Mutating a minibinder against a DUF86 domain-containing protein

Our target was a DUF86 domain-containing protein from Latescibacteria bacterium.

Target sequence: MVQVKELDRISSAIGDIERFFDDMSRMRICEEVSEEDLKGFYAASMVLLAVINRAIDLANEVILLYGWEEPFSYAEAFRVLERQEVIDKDLCRRLVVLVRLRNFLSHEYHRATERDIRQACELIGSVREFVAAVEDWIKRYGGQ

Starting minibinder: MTRAERYRRLAERAARESPRVAAAILVRHLADDPSPEGRRLRREGERVLAQVSPRQRRLLVAVA

Predicted structure:
């Protein structure tokens, strides 16, 4: 009847993303990005990775809630949501770029440059737009 | 059975998987129940939801 586990996980993911953005603001993570500030650089890398990972989790929980096709990759999760019109094409494109940056940050973080971190910082607001789109969708269509 | 009793039973089933979603059911569906039991259950739900952010609460209550 009610998809209790999926709703719980969606609410949790949104709360975590909220908290990470609050942390970024308090720590001024994306205000100045420099490889010479190693503490700030690694902090930015870690929190950006966390935000993107929880966005991917949120996408997958939405797909599961509505019984849509299981995505074969992190990027495909957002493409499923675009095909279902949860997000538009432009937002999907930006989230897919964030997935690419996430893969780089996760596997080659010693090679990440301040340019990579700046690009993620410039696009990370797309995750806020994503959360809002998910909230609007679920409020409109409920838990299936 | 009463409205309060119906939603109490529904919330008990939901609580097996998520106390937060169970709380949202009580808050949403007993918001305007004037009965003593309805008010008690709504207050219990509100106590549980105090542990999540206002944004999380709004979403859960809206869709439960």
């Amino acid at each position: 009847m009610v998809q209790v586990k999926e709703l719980d996980r969606i609410s949790s993911a949104i709360g975590d993303i909220e908290r990470f953005f609050d942390d970024m603001s308090r720590m001024r993570i994306c205000e100045e990005v420099s490889e010479e500030d190693l503490k700030g650089f690694y902090a930015a890398s870690m929190v950006l990775l966390a935000v993107i990972n929880r966005a991917i989790d949120l996408a997958n929980e939405v797909i599961l809630l509505y019984g849509w096709e299981e995505p074969f990759s992190y990027a495909e999760a957002f493409r499923v949501l675009e095909r279902q019109e949860v997000i538009d094409k432009d937002l999907c494109r930006r989230l897919v770029v964030l997935v690419r940056l996430r893969n780089f940050l996760s596997h080659e973080y010693h090679r990440a440059t301040e340019r990579d971190i700046r690009q993620a910082c410039e696009l990370i607001g797309s995750v806020r737009e994503f959360v809002a789109a998910v909230e609007d969708w679920i409020k409109r269509y409920g838990g299936q | 059975m009463t409205r309060a009793e119906r939603y109490r039973r529904l919330a008990e089933r939901a609580a097996r998987e998520s106390p937060r979603v169970a709380a949202a059911i009580l808050v949403r569906h007993l918001a305007d129940d004037p009965s003593p039991e309805g008010r008690r259950l709504r207050r219990e739900g509100e106590r549980v939801l105090a542990q999540v952010s206002p944004r999380q609460r709004r979403l859960l209550v809206a869709v439960a």

None of these binders was made or assayed, so every structure and outcome here is a computed prediction.

We began with R20->L, in the binder's second helix, and predicted binding was far weaker. The arginine had formed a salt bridge with the target's D8. Leucine has no charge to offer an aspartate, which may be why the model could no longer place the binder with confidence. The starting sequence remained our working design.

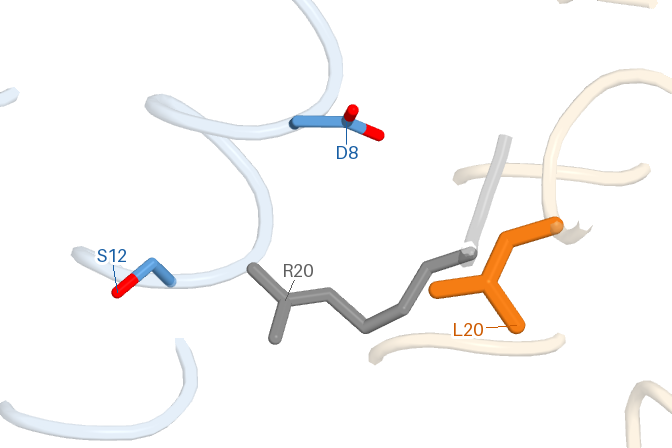
R20->L near target D8 and S12, with the old side chain in gray, the new one in orange and target residues in blue. These views use one predicted model apiece and draw its polar contacts as dashes; the discussion ignores those that don't recur across predictions.

The next step, L10->F in the first helix, underperformed badly in silico. The leucine had rested against the target's M1, and with phenylalanine there was no reliable pose to inspect. Both are hydrophobic, so perhaps the larger, rigid ring was the wrong shape. We kept the leucine.

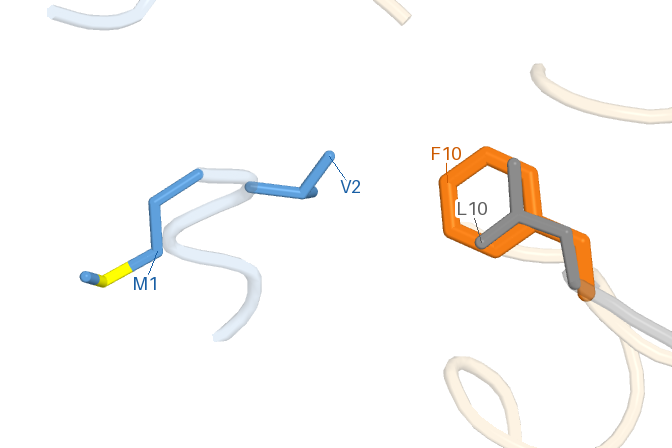
L10->F beside target M1 and V2.

S18->R, in the loop after that helix, left the design far less likely to bind, by the model. The serine had sat against target D8 and hydrogen-bonded to it. Arginine can pair with aspartate in principle, but the binding mode became uncertain, suggesting that this spot suited a short polar group. The serine stayed.

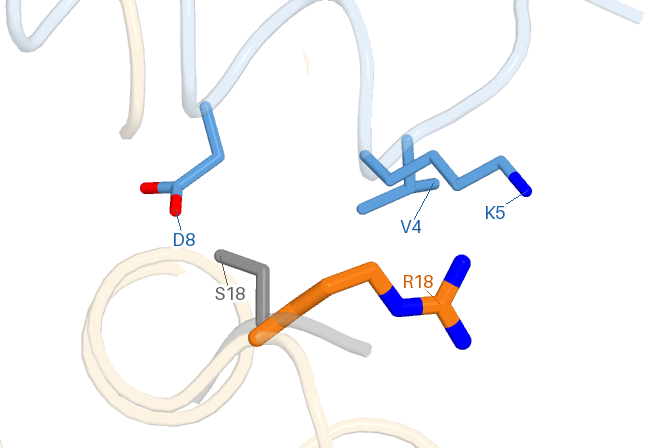
S18->R with target V4, K5 and D8.

Over in the fourth helix, L59->V was predicted to strengthen binding greatly. Leucine had touched the target's I138 and K139, whereas valine lay against I14, E135 and I138. Its neighbours adjusted too: binder R55 reached target V131, binder Q56 reached I14, and binder R58 gained a salt bridge to E135. Meanwhile R55 lost touch with target E18, and binder V63 with I138. The shorter side chain plausibly let the helix settle more snugly around I14 and E135. This became the working design.

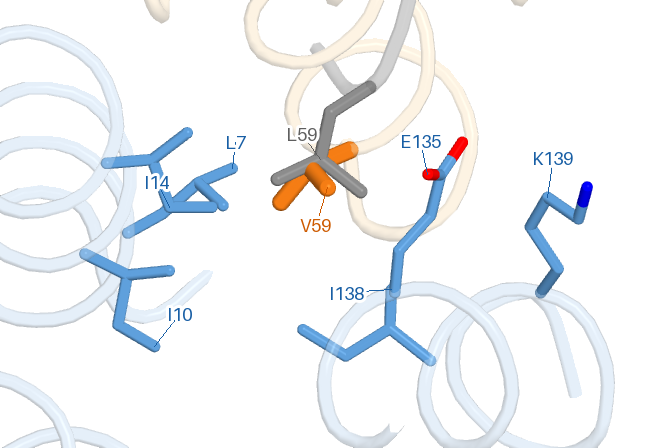
L59->V among target L7, I10, I14, E135, I138 and K139.

On that background, S53->A was far inferior by the score. This serine, in the loop leading into the fourth helix, had hydrogen-bonded to target E18. Alanine lacks only the hydroxyl, yet no convincing complex emerged, so that group probably helped to anchor the binder. We dropped the mutation.

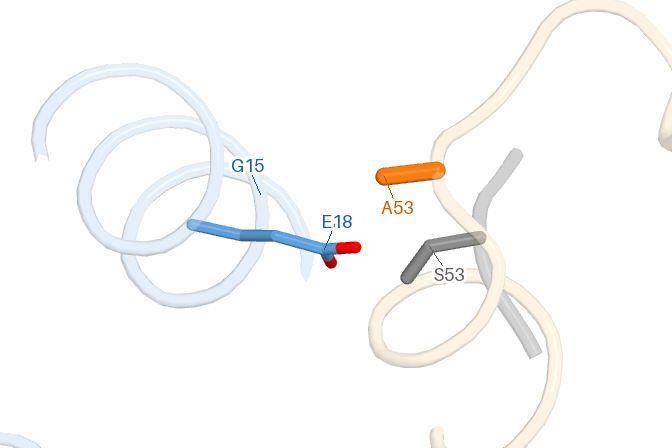
S53->A near target G15 and E18.

With S53->V/R58->K, predicted binding was much weaker, and neither mutation was kept. Valine could not make the serine's hydrogen bond to target E18, while lysine retained the charge that R58 had presented to target E135. The pose was unresolved and the two effects were inseparable, although the previous step made the missing hydroxyl a reasonable suspect.

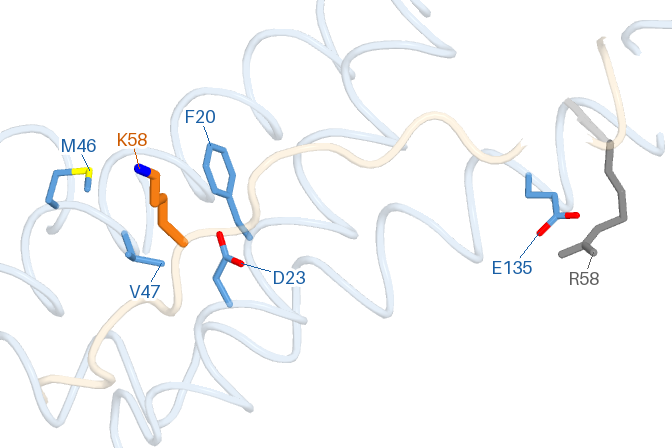
R58->K laid onto the earlier design's pose, with target F20, D23, M46, V47 and E135.

Then came R58->I/A64->T, which underperformed by a wide margin in silico. Isoleucine touched target E135 and K139 but gave up the salt bridge. At the binder's C-terminus, alanine had only grazed target V2 and L7, and threonine made fuller contact with V2. Elsewhere, binder A14 came away from target V4, and binder V63 from target L65. The lost charge pair, a shift caused by the bulkier terminus, or both could have been responsible. We set the pair aside.

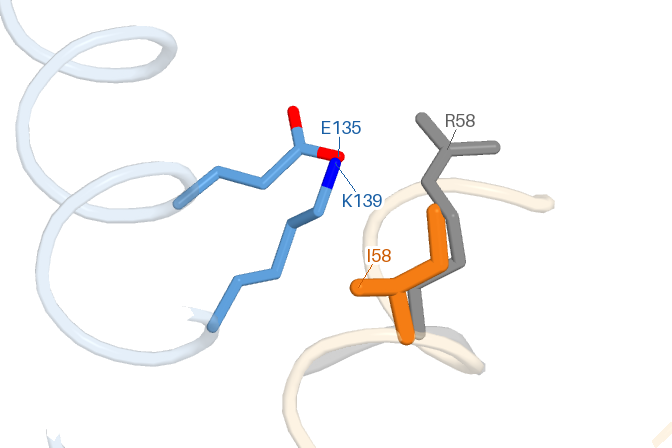
R58->I beside target E135 and K139.

Back in the first helix, A14->G was predicted to weaken binding sharply. The alanine's methyl group had leaned on target V4. Glycine removes that group and also tends to loosen helices, and either effect could explain why the model found no dependable placement. Alanine was retained.

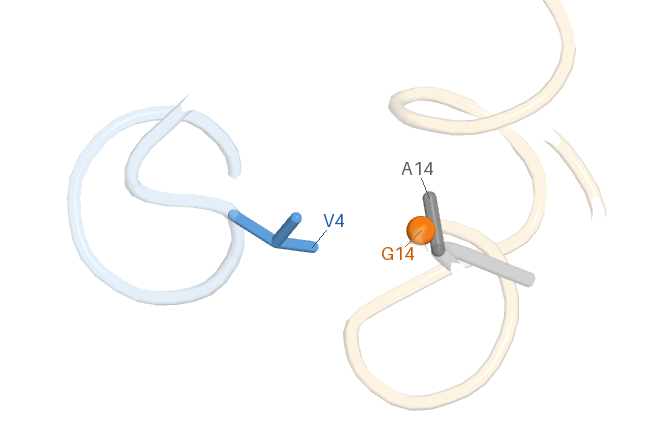
A14->G laid onto the earlier design's pose, next to target V4.

E17->Q/V59->T made binding much less likely, by the model. The binder's loop residue E17 had formed a salt bridge with target K5, and V59 had nestled among target I14, E135 and I138. Both mutations roughly preserved shape, but one removed a charge and the other brought a hydroxyl to a largely greasy patch. With no trustworthy structure and no separate tests, we could not tell which mattered more. Neither went forward.

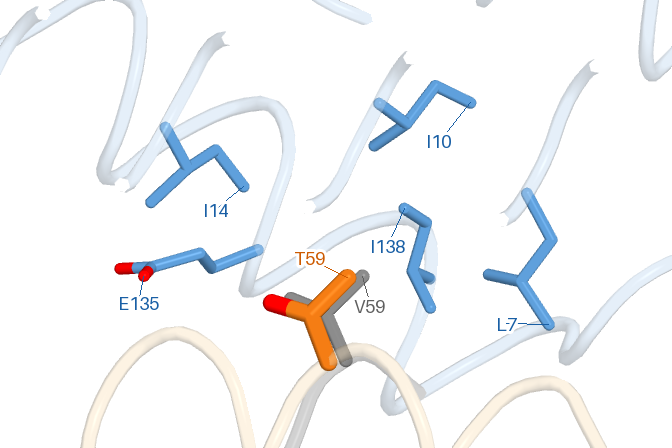
V59->T among target L7, I10, I14, E135 and I138.

R55->H, in the fourth helix, proved far inferior by the score and was discarded. Arginine had done two jobs, lying along target I14, V131 and E135 and forming a salt bridge with that glutamate. Histidine is shorter and mostly neutral, so it probably did neither job well, and the binder's position became unclear.

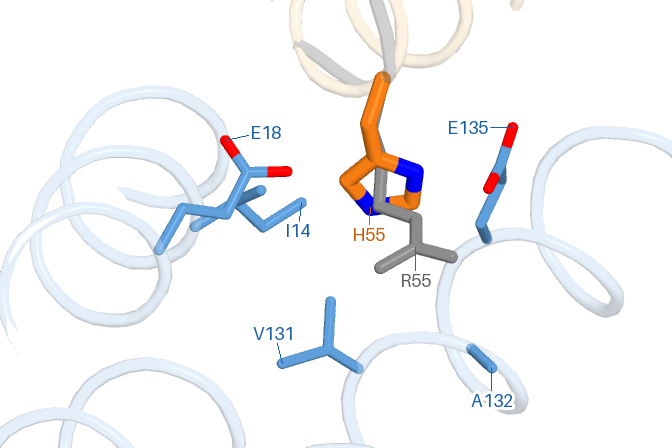
R55->H laid onto the earlier design's pose, with target I14, E18, V131, A132 and E135.

Further along that helix, L60->A gave far weaker predicted binding. Leucine had covered target L7 and S11. The alanine variant had no well-defined pose, but cutting back to a methyl group presumably left a gap in the interface. The working design kept L60.

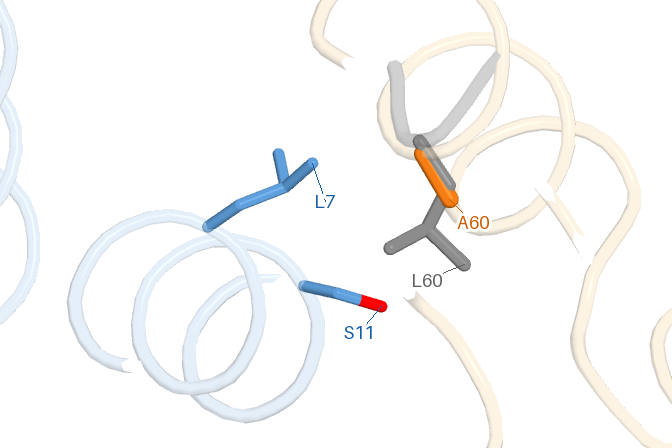
L60->A laid onto the earlier design's pose, facing target L7 and S11.

The step R55->K underperformed in silico, plainly though less severely than histidine had. Lysine preserved the contacts with target I14, V131 and E135, including the salt bridge, so the contacts alone did not explain the loss. Length and charge may have supplied part of what was needed, with arginine's broad, flat tip supplying the rest. We stayed with arginine.

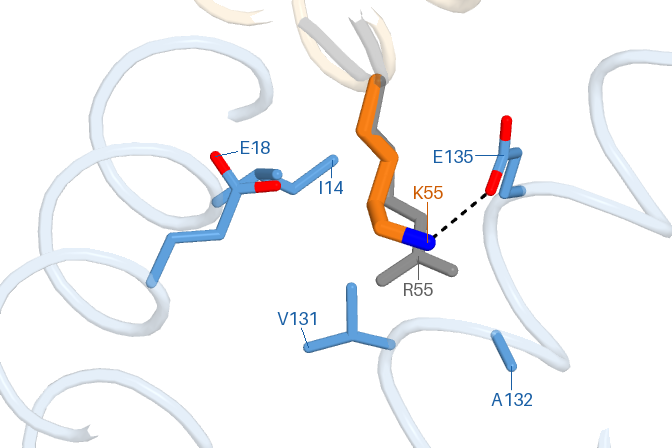
R55->K with target I14, E18, V131, A132 and E135.

The same exchange in the second helix, R28->K, left predicted binding about the same. Neither residue held a persistent contact with the target, which probably explains the tolerance. The working design was unchanged.

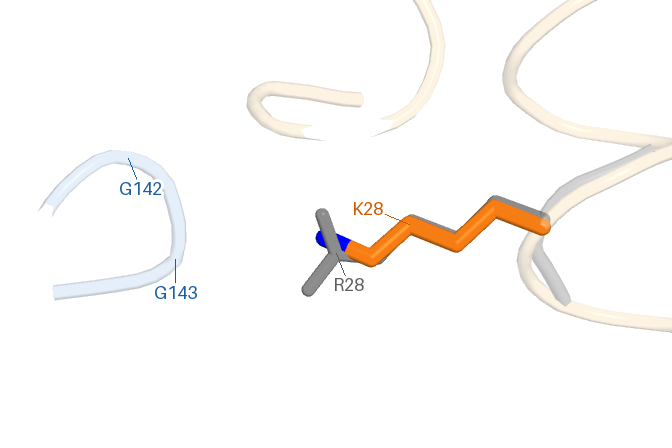
R28->K near target G142 and G143.

R28->T/A64->F was predicted to weaken binding greatly, and we did not adopt it. Position 28 still had no lasting partner. The phenylalanine pressed onto target V4 and L7, but binder A14, E17 and V63 lost their packing against target V4, K5 and L65, respectively. The A14 and V63 contacts had also vanished in the variant carrying T64, hinting that a bulkier terminus displaced other parts of the binder. Position 64 was never changed alone, however.

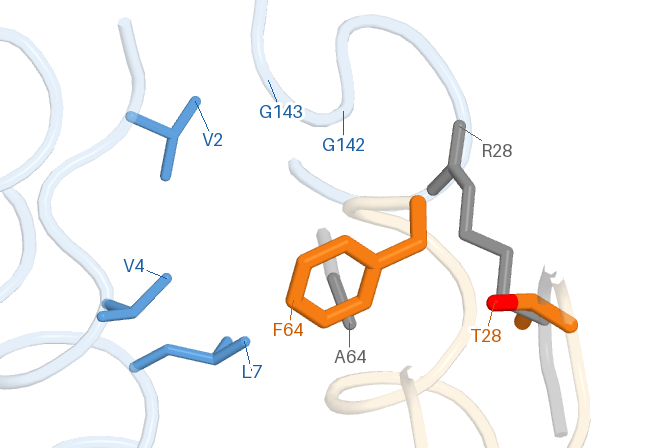
R28->T/A64->F with target V2, V4, L7, G142 and G143.

After Q56->R/V59->I, the design was far less likely to bind, by the model. Glutamine had hydrogen-bonded to the backbone of target S11 while lying over I14 and G15, and valine had shared the contact with I14. Both replacements were larger and may have crowded this close-fitting region, though no reliable complex was available to confirm that. Both were dropped.

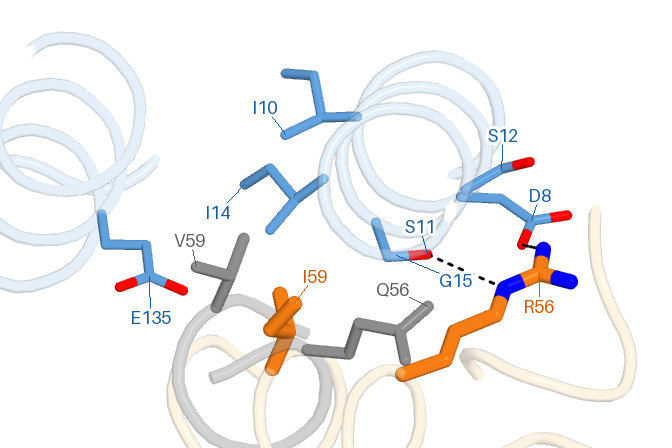
Q56->R/V59->I among target D8, I10, S11, S12, I14, G15 and E135.

A14->L/E17->N underperformed heavily in silico and was also left behind. Leucine added bulk where alanine had met target V4, and asparagine removed the charge that had paired with target K5. The model could not settle on an arrangement, so crowding and the lost salt bridge both remained possible causes.

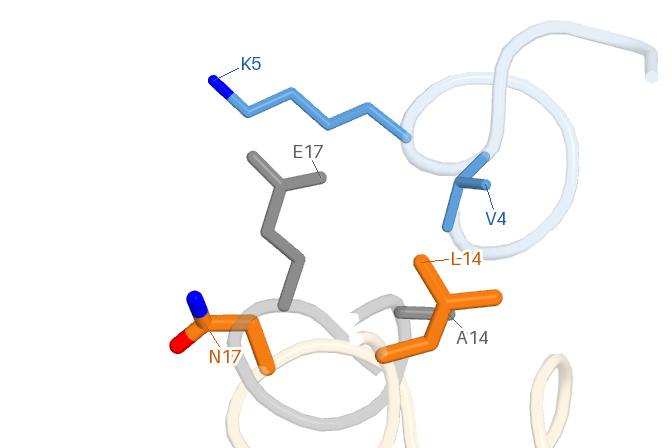
A14->L/E17->N beside target V4 and K5.

With R58->N/A62->Y, both in the fourth helix, predicted binding was stronger. Arginine had paired with target E135 but had also sat near the positive charge of target K139. Neutral asparagine hydrogen-bonded to E135 instead. At position 62, alanine had touched only target I138, while tyrosine spread across I138 and K139, although binder V59 lost its contact with I138. Relief of repulsion and broader packing may each have helped, but this step could not separate them. We kept both mutations.

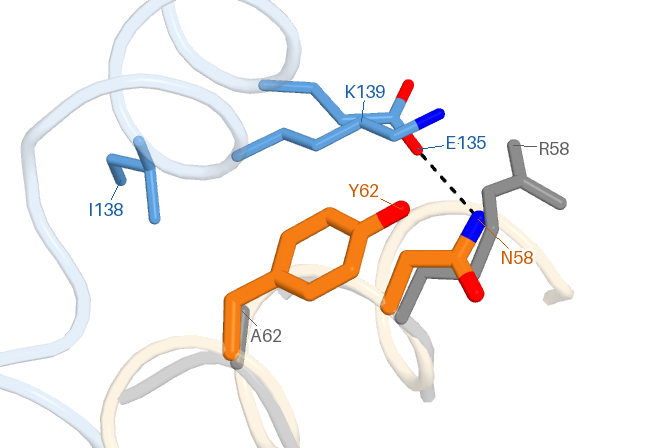
R58->N/A62->Y against target E135, I138 and K139.

The best design overall therefore carried R58->N/L59->V/A62->Y, and it far outperformed the starting design in silico, with a confidently modelled interface.

Final minibinder: MTRAERYRRLAERAARESPRVAAAILVRHLADDPSPEGRRLRREGERVLAQVSPRQRNVLVYVA

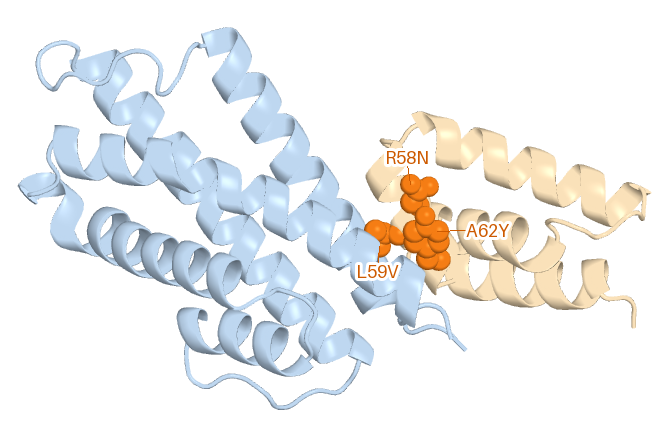
The whole final complex, with the target in pale blue, the binder in pale orange and the side chains of R58->N/L59->V/A62->Y as orange spheres.

So what did this target want from a binder? Near the target's N-terminus, the predictions favored a small alanine at binder position 14 against V4, an acidic residue at 17 facing K5, and a short hydrogen-bonding residue at 18 facing D8. The binder's hydrophobic V21, L60 and V63 covered target L7, though only L60 was varied. Binder L10 and R20 resisted the replacements tried early on, even though neither was among the final contacts, and R28, which had tolerated lysine, ended up hydrogen-bonded to the backbone of target G143.

In and around the binder's fourth helix, the predictions favored a hydroxyl at 53 for target E18, arginine at 55 for I14, V131 and E135, and glutamine at 56 for the S11 backbone. The clearest single gain came from a compact hydrophobic valine at 59. A neutral polar residue at 58 and an aromatic one at 62 were favored as a pair against target E135, I138 and K139.

The predictions argued against removing the polar groups that met target D8 and E18, trimming binder A14 or L60, and enlarging binder positions 10 or 18. Less certainly, because those mutations came in pairs, they also disfavored neutralizing position 17 and adding bulk at 14, 56 or 64.